# Changing a nanobody against a Micropruina glucosyltransferase

The target is the processive diacylglycerol beta-glucosyltransferase of Micropruina sp.

Target sequence: MPELMAAADVLITKAGPGTISEGFISGLPIILYSRLPGQEEGNVLYVIGEGAGTWAPEPAMVVSVIQNWLKHPDRLSETTAASRSVARPLAARQIAQHLMKVVRGE

Starting nanobody, numbered sequentially along the chain: QVQLVESGGGLVQPGRSLRLSCAASGYDVSKSTSAWYRQAPGKQRELVASIYKDGSTDYADSVKGRFTISRDNGKNTVYLQMNSLKPEDTAVYYCNVRNGFYWGQGTQVTVSS

Predicted structure:
């Protein structure tokens, strides 16, 4: 059961902005396996730069990342915490932007 | 225009040591996780060692106690010290930086009597 719970606590996804945003909101560590050339490289660099995920474009690399996190739960915890930290500022910015639209009559 | 230049590979006898270097330009290796992977003929690429932003390290069980990953931030270089080499360590060794985003072209290590 703990192994299943750990696997359920990871997002493995293409580097689409929607799915990445959902990963942050859910506070999940992210493994990015694919991205649209020229469009989504910034998304990959953002996730990695926040420490909220890793780039693993081959199945063997995805497996290696997961195996490392299973062996080193502190690494998984650090990545998860980084993802949650991104979610808090994004939520605050979205609320502030909405309030500014209301003030401006937009 | 991030470039990684790997060096230090070669042919050595079992029990000897090699030191691999991965010199980076265009990216500061101290800002992210760096790692060494290896790929033996006919096998998939496997993680050997990682060094994290805070300097802490992880190792594959097959190399723990024999290999040491390190980083010299002043030289912007990641190292793999490989001691007590075995024929099973024969592979092309690849460094990566920025959490797997940038890769070197690899350096061959051959351990043979």
């Amino acid at each position: 059961m703990p192994e299943l719970m750990a696997a359920a606590d990871v997002l493995i996804t293409k580097a689409g902005p929607g799915t990445i945003s959902e990963g942050f909101i859910s506070g999940l560590p992210i493994i990015l396996y694919s991205r649209l050339p020229g469009q989504e490289e910034g998304n990959v660099l953002y996730v990695i730069g926040e420490g909220a995920g890793t780039w693993a474009p081959e199945p063997a690399m995805v497996v290696s990342v997961i195996q490392n996190w299973l062996k080193h739960p502190d690494r998984l915890s650090e990545t998860t915490a980084a993802s949650r930290s991104v979610a808090r500022p994004l939520a605050a910015r979205q609320i502030a932007q909405h309030l500014m639209k209301v003030v401006r009559g937009e | 225009q991030v470039q990684l230049v790997e060096s230090g590979g070669g042919l050595v006898q079992p029990g000897r040591s090699l030191r691999l270097s991965c010199a980076a330009s265009g990216y500061d290796v101290s800002k992210s996780t760096s790692a060494w992977y290896r790929q033996a003929p006919g096998k998939q690429r496997e993680l050997v060692a990682s060094i994290y932003k805070d300097g802490s390290t992880d190792y594959a069980d097959s190399v723990k106690g024999r290999f040491t990953i390190s980083r010299d931030n002043g030289k912007n270089t990641v190292y793999l010290q490989m001691n007590s080499l075995k024929p099973e360590d024969t592979a092309v060794y690849y460094c990566n930086v920025r959490n797997g985003f940038y890769w070197g072209q690899g350096t061959q290590v051959t351990v043979s009597s």

All structures and effects on binding come from computed models of the complex, not from measurements.

## Serine 56 to alanine, phenylalanine 101 to tyrosine

Would you keep or drop these changes to the binder's CDR2 and CDR3 loops?

Prediction: Either way; modelled binding hardly shifts. Neither this design nor the starting one docks reliably, so their contacts cannot be compared. The starting design stays.

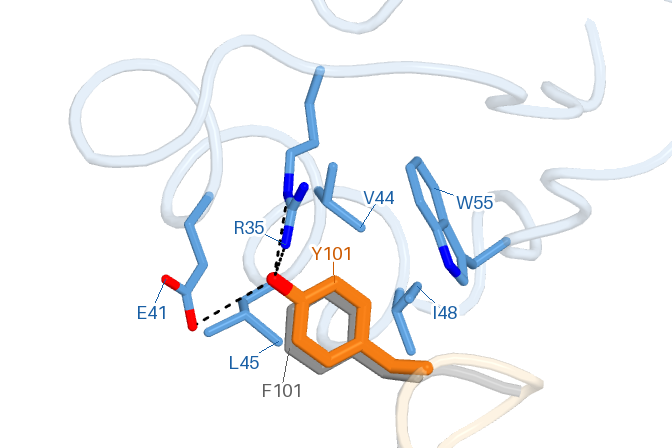
Phenylalanine 101 to tyrosine, with the old side chain gray, the new one orange, and target residues, including Val44, Leu45 and Trp55, blue. Each close-up shows one of several predicted models, with close polar atoms joined by dashes; only those that persist from model to model count as bonds in the text.

## Threonine 57 to glutamate

Does glutamate 57 make a better, worse or equivalent binder?

Prediction: A worse binder in the model. CDR2 gains a negative charge, but no dependable contacts explain the decline.

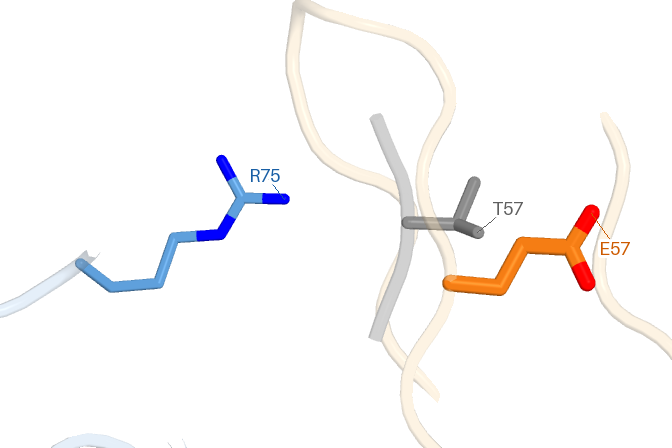
Threonine 57 to glutamate, with target Arg75.

## Phenylalanine 101 to threonine

How does binding shift, if at all, with threonine 101?

Prediction: It is expected to shift downward. CDR3 trades an aromatic ring for a small polar group, though the docking is too uncertain to show why that matters.

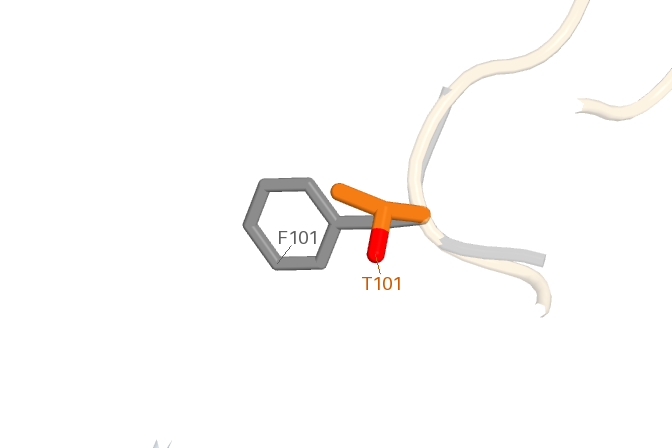
Phenylalanine 101 to threonine, with the old binder overlaid on the new pose and no target residue near enough to draw.

## Asparagine 99 to methionine

Is methionine 99 likely to make the binder stickier?

Prediction: No, it is modelled as less sticky. A hydrophobic chain replaces an amide in CDR3, and the binder's placement remains unresolved.

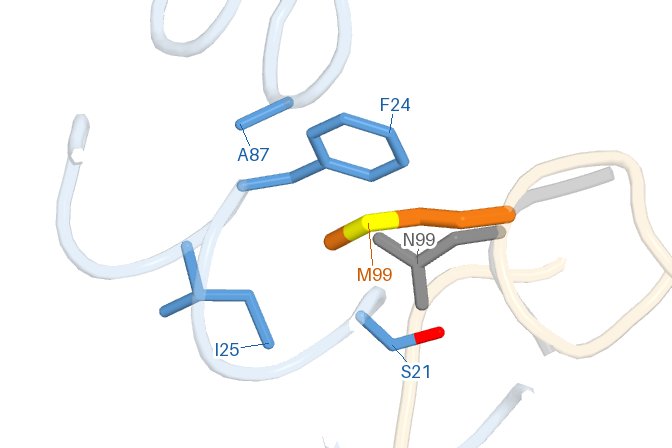
Asparagine 99 to methionine, with the old binder overlaid on the new pose, beside target Ser21, Phe24, Ile25 and Ala87.

## Tyrosine 52 to aspartate

Is aspartate 52 affinity-enhancing, affinity-reducing or affinity-neutral?

Prediction: Affinity-reducing, as computed. CDR2 exchanges a broad ring for a short acid, with no trustworthy complex to supply an explanation.

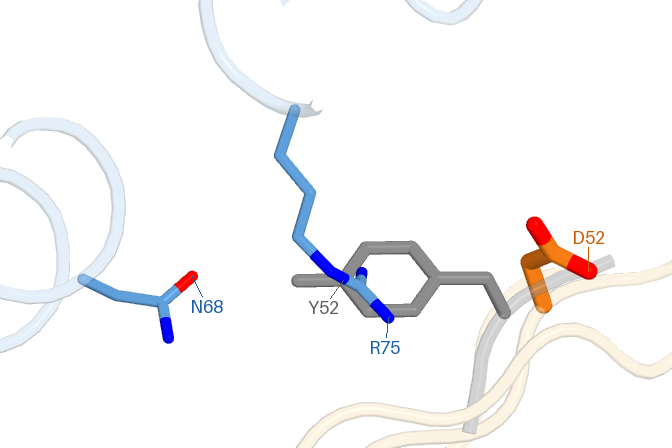
Tyrosine 52 to aspartate, with target Asn68 and Arg75.

## Serine 56 to threonine, aspartate 58 to glycine

Would you keep or drop threonine 56 with glycine 58?

Prediction: Drop them; predicted binding suffers. CDR2 gains a branched side chain and loses a charge, but neither change can be singled out.

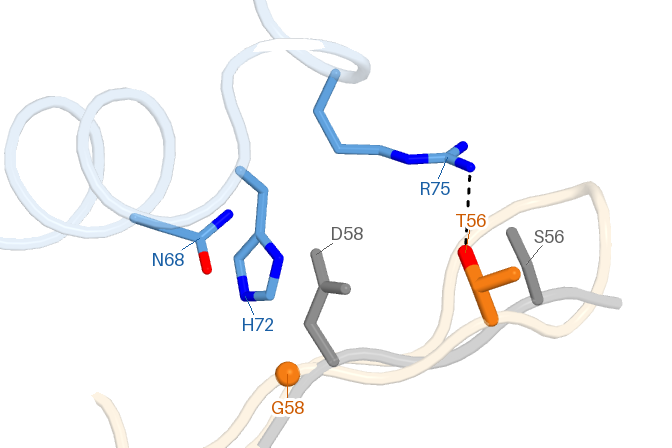
Serine 56 to threonine and aspartate 58 to glycine, with target Asn68, His72 and Arg75.

## Serine 56 to asparagine, aspartate 58 to tyrosine

Evaluate asparagine 56 with tyrosine 58: better, worse or equivalent?

Prediction: A worse binder is expected. Both CDR2 side chains grow, and the binder still finds no convincing position.

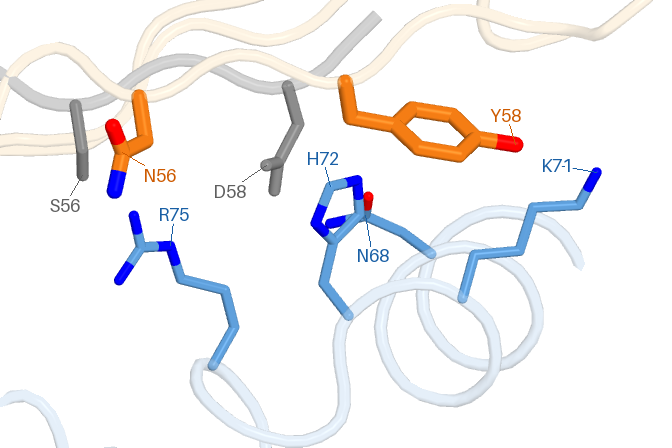
Serine 56 to asparagine and aspartate 58 to tyrosine, with target Asn68, Lys71, His72 and Arg75.

## Aspartate 58 to glutamine, glycine 100 to isoleucine

How does binding respond to glutamine 58 with isoleucine 100?

Prediction: It moves downward in the model. CDR2 loses a charge while CDR3 gains bulk, and uncertain docking leaves the cause open.

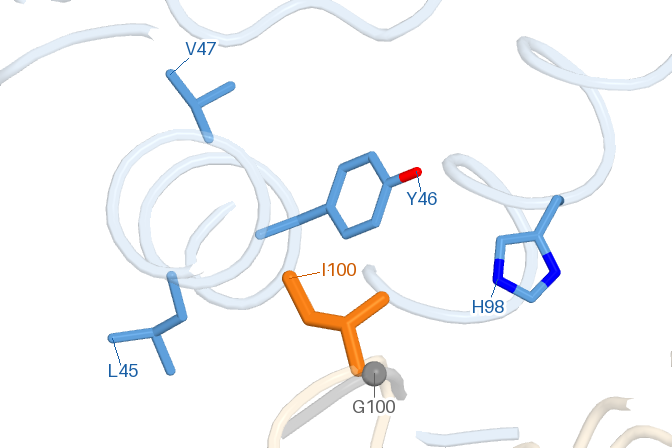
Glycine 100 to isoleucine, with the old binder overlaid on the new pose, beside target Leu45, Tyr46, Val47 and His98.

## Aspartate 58 to proline

Is proline 58 likely to make the binder stickier?

Prediction: No, it is predicted to be less sticky. Proline restricts the backbone and removes a hydrogen-bond donor, which might disturb CDR2, but no reliable structure confirms this.

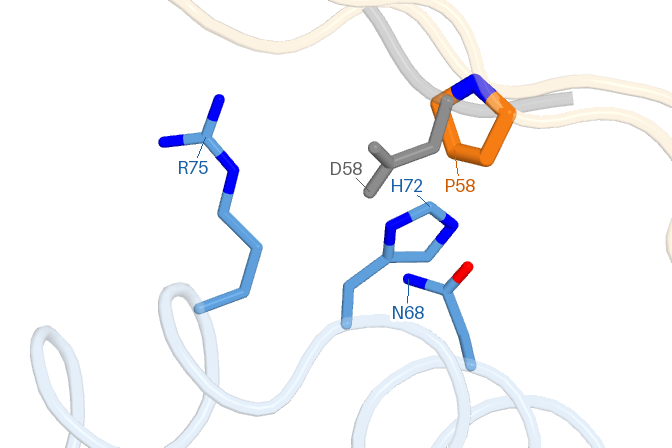
Aspartate 58 to proline, with target Asn68, His72 and Arg75.

## Aspartate 58 to histidine

Does histidine 58 enhance affinity, reduce it or leave it alone?

Prediction: It reduces computed affinity. Contacts remain unknown, but simply removing this negative charge appears insufficient. The starting nanobody is still the best design so far.

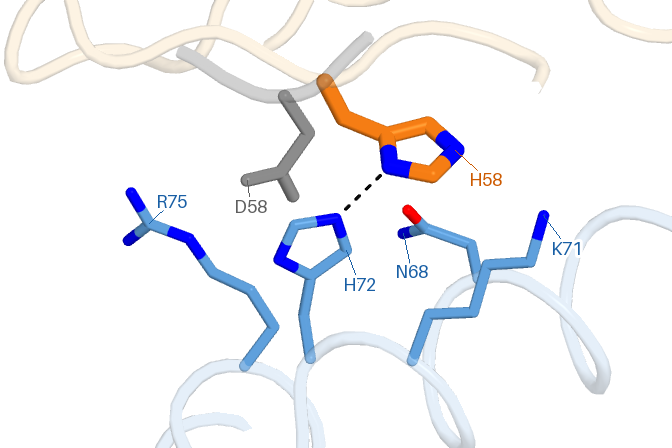
Aspartate 58 to histidine, with target Asn68, Lys71, His72 and Arg75.

## Serine 56 to glycine, aspartate 58 to threonine

Would you keep or drop glycine 56 with threonine 58?

Prediction: Keep them; predicted binding improves greatly. The binder now takes a well-defined position. Its Thr58 hydrogen-bonds to target Asn68 and rests against target His72, while its Gly56 just grazes target Arg75.

Threonine offers a hydroxyl for bonding and a methyl for packing on one short side chain, and glycine may leave room for the target's arginine. Neither change is tested alone, so the credit belongs to the pair. Both carry forward.

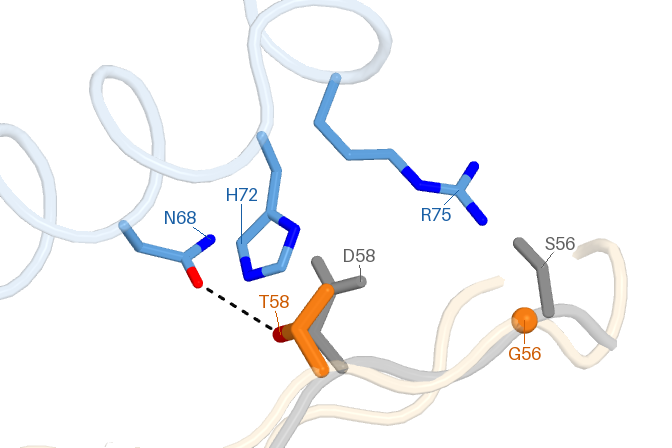
Serine 56 to glycine and aspartate 58 to threonine, with target Asn68, His72 and Arg75.

## Asparagine 99 to serine, glycine 100 to serine

Evaluate serines at 99 and 100: better, worse or equivalent?

Prediction: About equivalent in the model. Like Asn99, the binder's Ser99 touches target Ile48 and uses its backbone to hydrogen-bond with Thr54 and Trp55 on a target strand. Such bonds can survive a side-chain swap, which may explain the tolerance.

Ser99 adds packing against target Thr54, and Ser100 against target Trp55, but the backbone bond from binder Leu47 to target Ser64 disappears. Neither serine is retained.

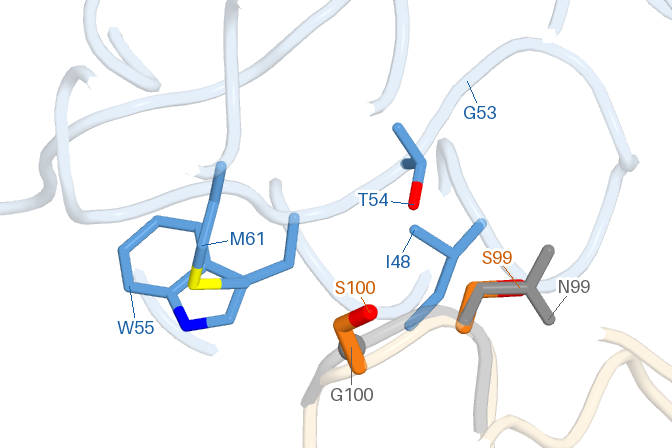
Asparagine 99 to serine and glycine 100 to serine, with target Ile48, Gly53, Thr54, Trp55 and Met61.

## Serine 32 to asparagine, threonine 58 to glutamine

How does binding shift, if at all, with asparagine 32 and glutamine 58?

Prediction: Modelled binding shifts downward. In CDR1, where Ser32 has no lasting contact, Asn32 hydrogen-bonds to the backbone of target Ile48. Binder Asn99 also gains bonds to target Gly53 and Thr54.

However, Gln58 gives up threonine's bond to target Asn68 for one to target His72, perhaps because it reaches farther. Binder Tyr37 also loses contact with target Met61, and binder Leu47 its bond to target Ser64. The losses seem to outweigh the gains, and the pair is set aside.

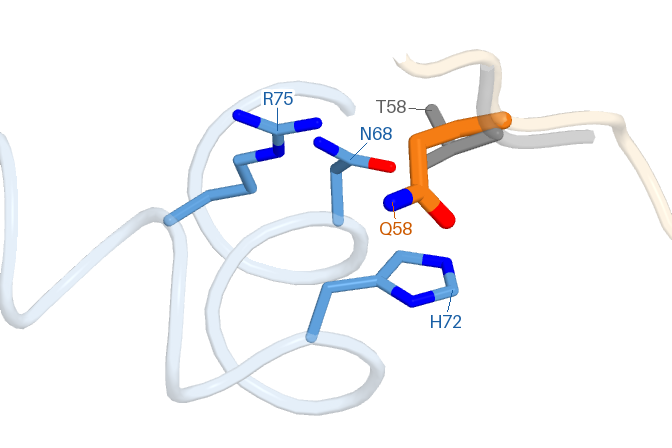
Threonine 58 to glutamine, with target Asn68, His72 and Arg75.

## Phenylalanine 101 to tryptophan

Is tryptophan 101 likely to make the binder stickier?

Prediction: Yes, it is expected to be far stickier. Both side chains lie against Glu41, Val44, Leu45 and Ile48 on a target helix, and Trp55 on the strand. The larger indole probably fills this mostly hydrophobic patch more completely. The gain comes even though binder Tyr37 loses contact with target Met61. Trp101 joins Gly56 and Thr58 in the best design so far.

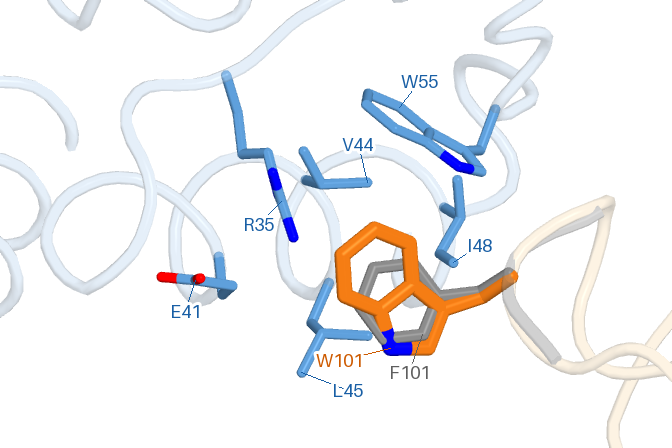
Phenylalanine 101 to tryptophan, with target Arg35, Glu41, Val44, Leu45, Ile48 and Trp55.

## Serine 32 to asparagine

Categorise asparagine 32: affinity-enhancing, affinity-reducing or affinity-neutral?

Prediction: Affinity-enhancing in the model. Unlike the shorter serine, Asn32 hydrogen-bonds to the backbone of target Ile48. Binder Asn99 again gains bonds to target Thr54 and the backbone of target Gly53. This network apparently more than repays the packing that binder Arg98, Asn99 and Trp101 lose against Ile48, and Asn32 carries forward.

The result suggests that Gln58 is the liability in the earlier pair, although Trp101 makes the backgrounds different.

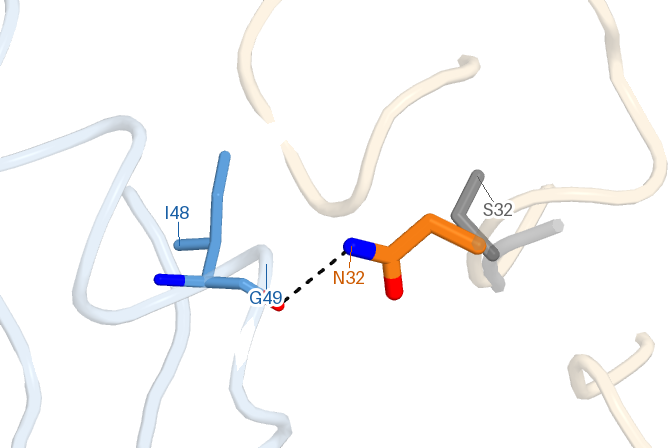
Serine 32 to asparagine, with target Ile48 and Gly49.

## Asparagine 32 to isoleucine

Would you keep or drop isoleucine 32?

Prediction: Drop it; computed binding suffers badly. Isoleucine's side chain cannot make the hydrogen bond to the target backbone, and it only brushes target Ile48 and Gly49. A hydrophobic neighbor need not call for a hydrophobic partner: here the useful part of Ile48 appears to be its backbone.

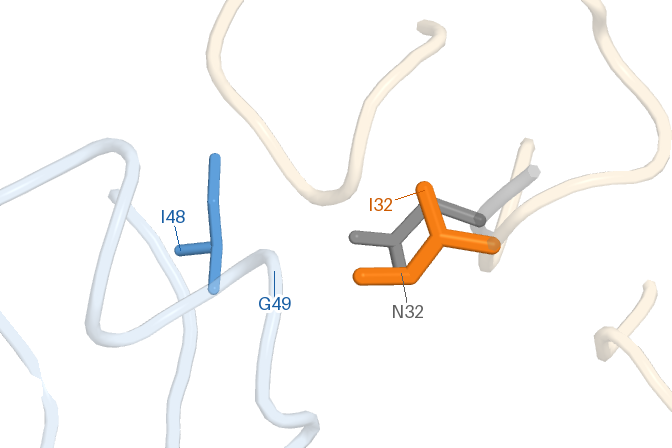
Asparagine 32 to isoleucine, with target Ile48 and Gly49.

## Tyrosine 59 to histidine, tryptophan 101 to aspartate

Do histidine 59 and aspartate 101 make a better, worse or equivalent binder?

Prediction: A far worse binder is expected, and reliable docking is lost. Beforehand, binder Tyr59 only skims target His72, whereas Trp101 lies against target Glu41, Val44, Leu45 and Trp55. Aspartate is the likelier culprit, since it would bring a small, negative side chain to a greasy patch beside a glutamate. The paired changes leave that unproven, and neither is kept.

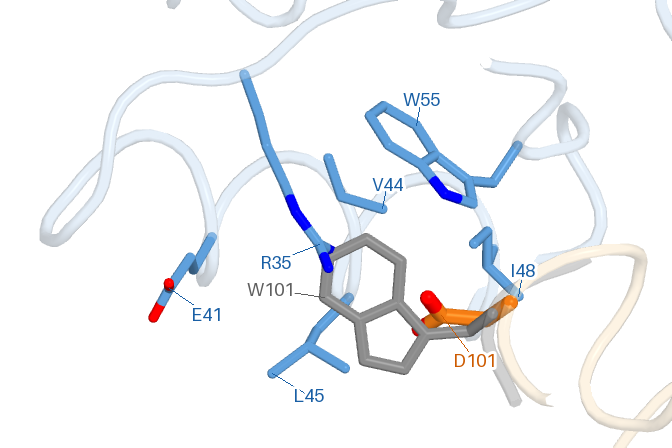
Tryptophan 101 to aspartate, with target Arg35, Glu41, Val44, Leu45, Ile48 and Trp55.

## Glycine 100 to aspartate

How does binding shift, if at all, with aspartate 100?

Prediction: Modelled binding falls steeply, and the binder's position becomes uncertain. Gly100 makes only slight contact with target Trp55, so lost contacts alone hardly explain this. Since serine is tolerated here alongside Ser99, aspartate's charge or extra size may be what unsettles CDR3. Gly100 stays.

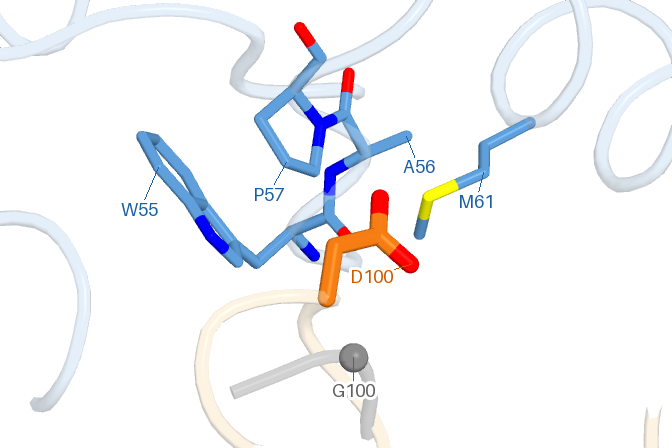
Glycine 100 to aspartate, overlaid on the earlier design's pose, with target Trp55, Ala56, Pro57 and Met61.

## Tyrosine 52 to aspartate, glycine 56 to leucine

Are aspartate 52 and leucine 56 likely to make the binder stickier?

Prediction: No, it is predicted to be far less sticky. Binder Tyr52 hydrogen-bonds to target Asn68 and leans on target Arg75; Asp52 replaces both contacts with a salt bridge to Arg75. Leu56 presses against target His72 and Arg75, where glycine merely grazes the arginine. Binder Tyr37 and Thr58 also gain packing against target Met61 and Asn68, respectively.

Added contacts therefore guarantee nothing. The salt bridge may not repay the loss of tyrosine's ring and hydroxyl, or leucine may strain the loop. Both changes are dropped.

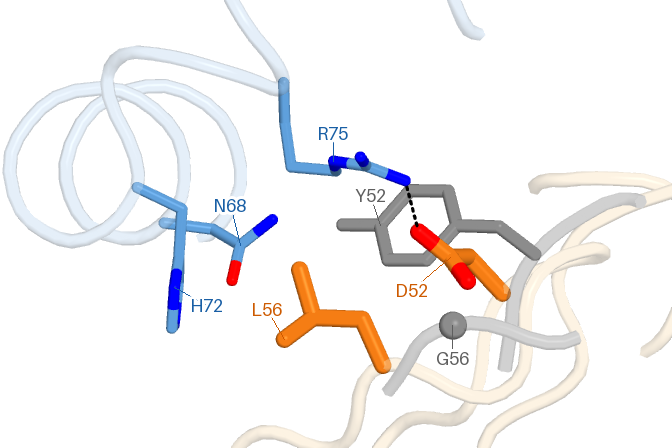
Tyrosine 52 to aspartate and glycine 56 to leucine, with target Asn68, His72 and Arg75.

## What this target wants from a binder

The best design overall combines serine 32 to asparagine, serine 56 to glycine, aspartate 58 to threonine and phenylalanine 101 to tryptophan. It is predicted to bind far better than the start, through a confidently modelled interface.

Final sequence: QVQLVESGGGLVQPGRSLRLSCAASGYDVSKNTSAWYRQAPGKQRELVASIYKDGGTTYADSVKGRFTISRDNGKNTVYLQMNSLKPEDTAVYYCNVRNGWYWGQGTQVTVSS

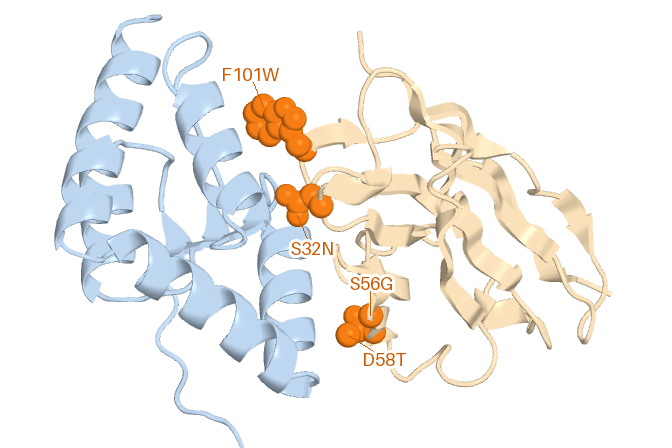
The final complex, with the target pale blue, the binder pale orange and side chains that differ from the start as orange spheres.

The predictions favor a large aromatic at binder position 101, with tryptophan the best tried against target Glu41, Val44, Leu45 and Trp55. At 32 they favor asparagine, whose amide reaches the backbone of target Ile48. Binder Asn99 holds the target's Gly53 to Trp55 strand through both backbone and side chain, and position 100 appears to suit a small, uncharged residue.

In CDR2, they favor Gly56 paired with Thr58, with Tyr52 retained, so that Tyr52 and Thr58 both bond to target Asn68 while lying against target Arg75 and His72. Salt bridges from binder Asp54 to target Arg75 and binder Asp61 to target Lys71 also appear, as does packing by binder Gln44, Leu47, Arg98 and Trp103, though these positions are untested.

The predictions argue against isoleucine at 32, aspartate at 52 or 100, and small polar or acidic residues at 101. Less certainly, because the evidence comes from paired changes, they also discourage replacing Gly56 or Thr58 with longer side chains.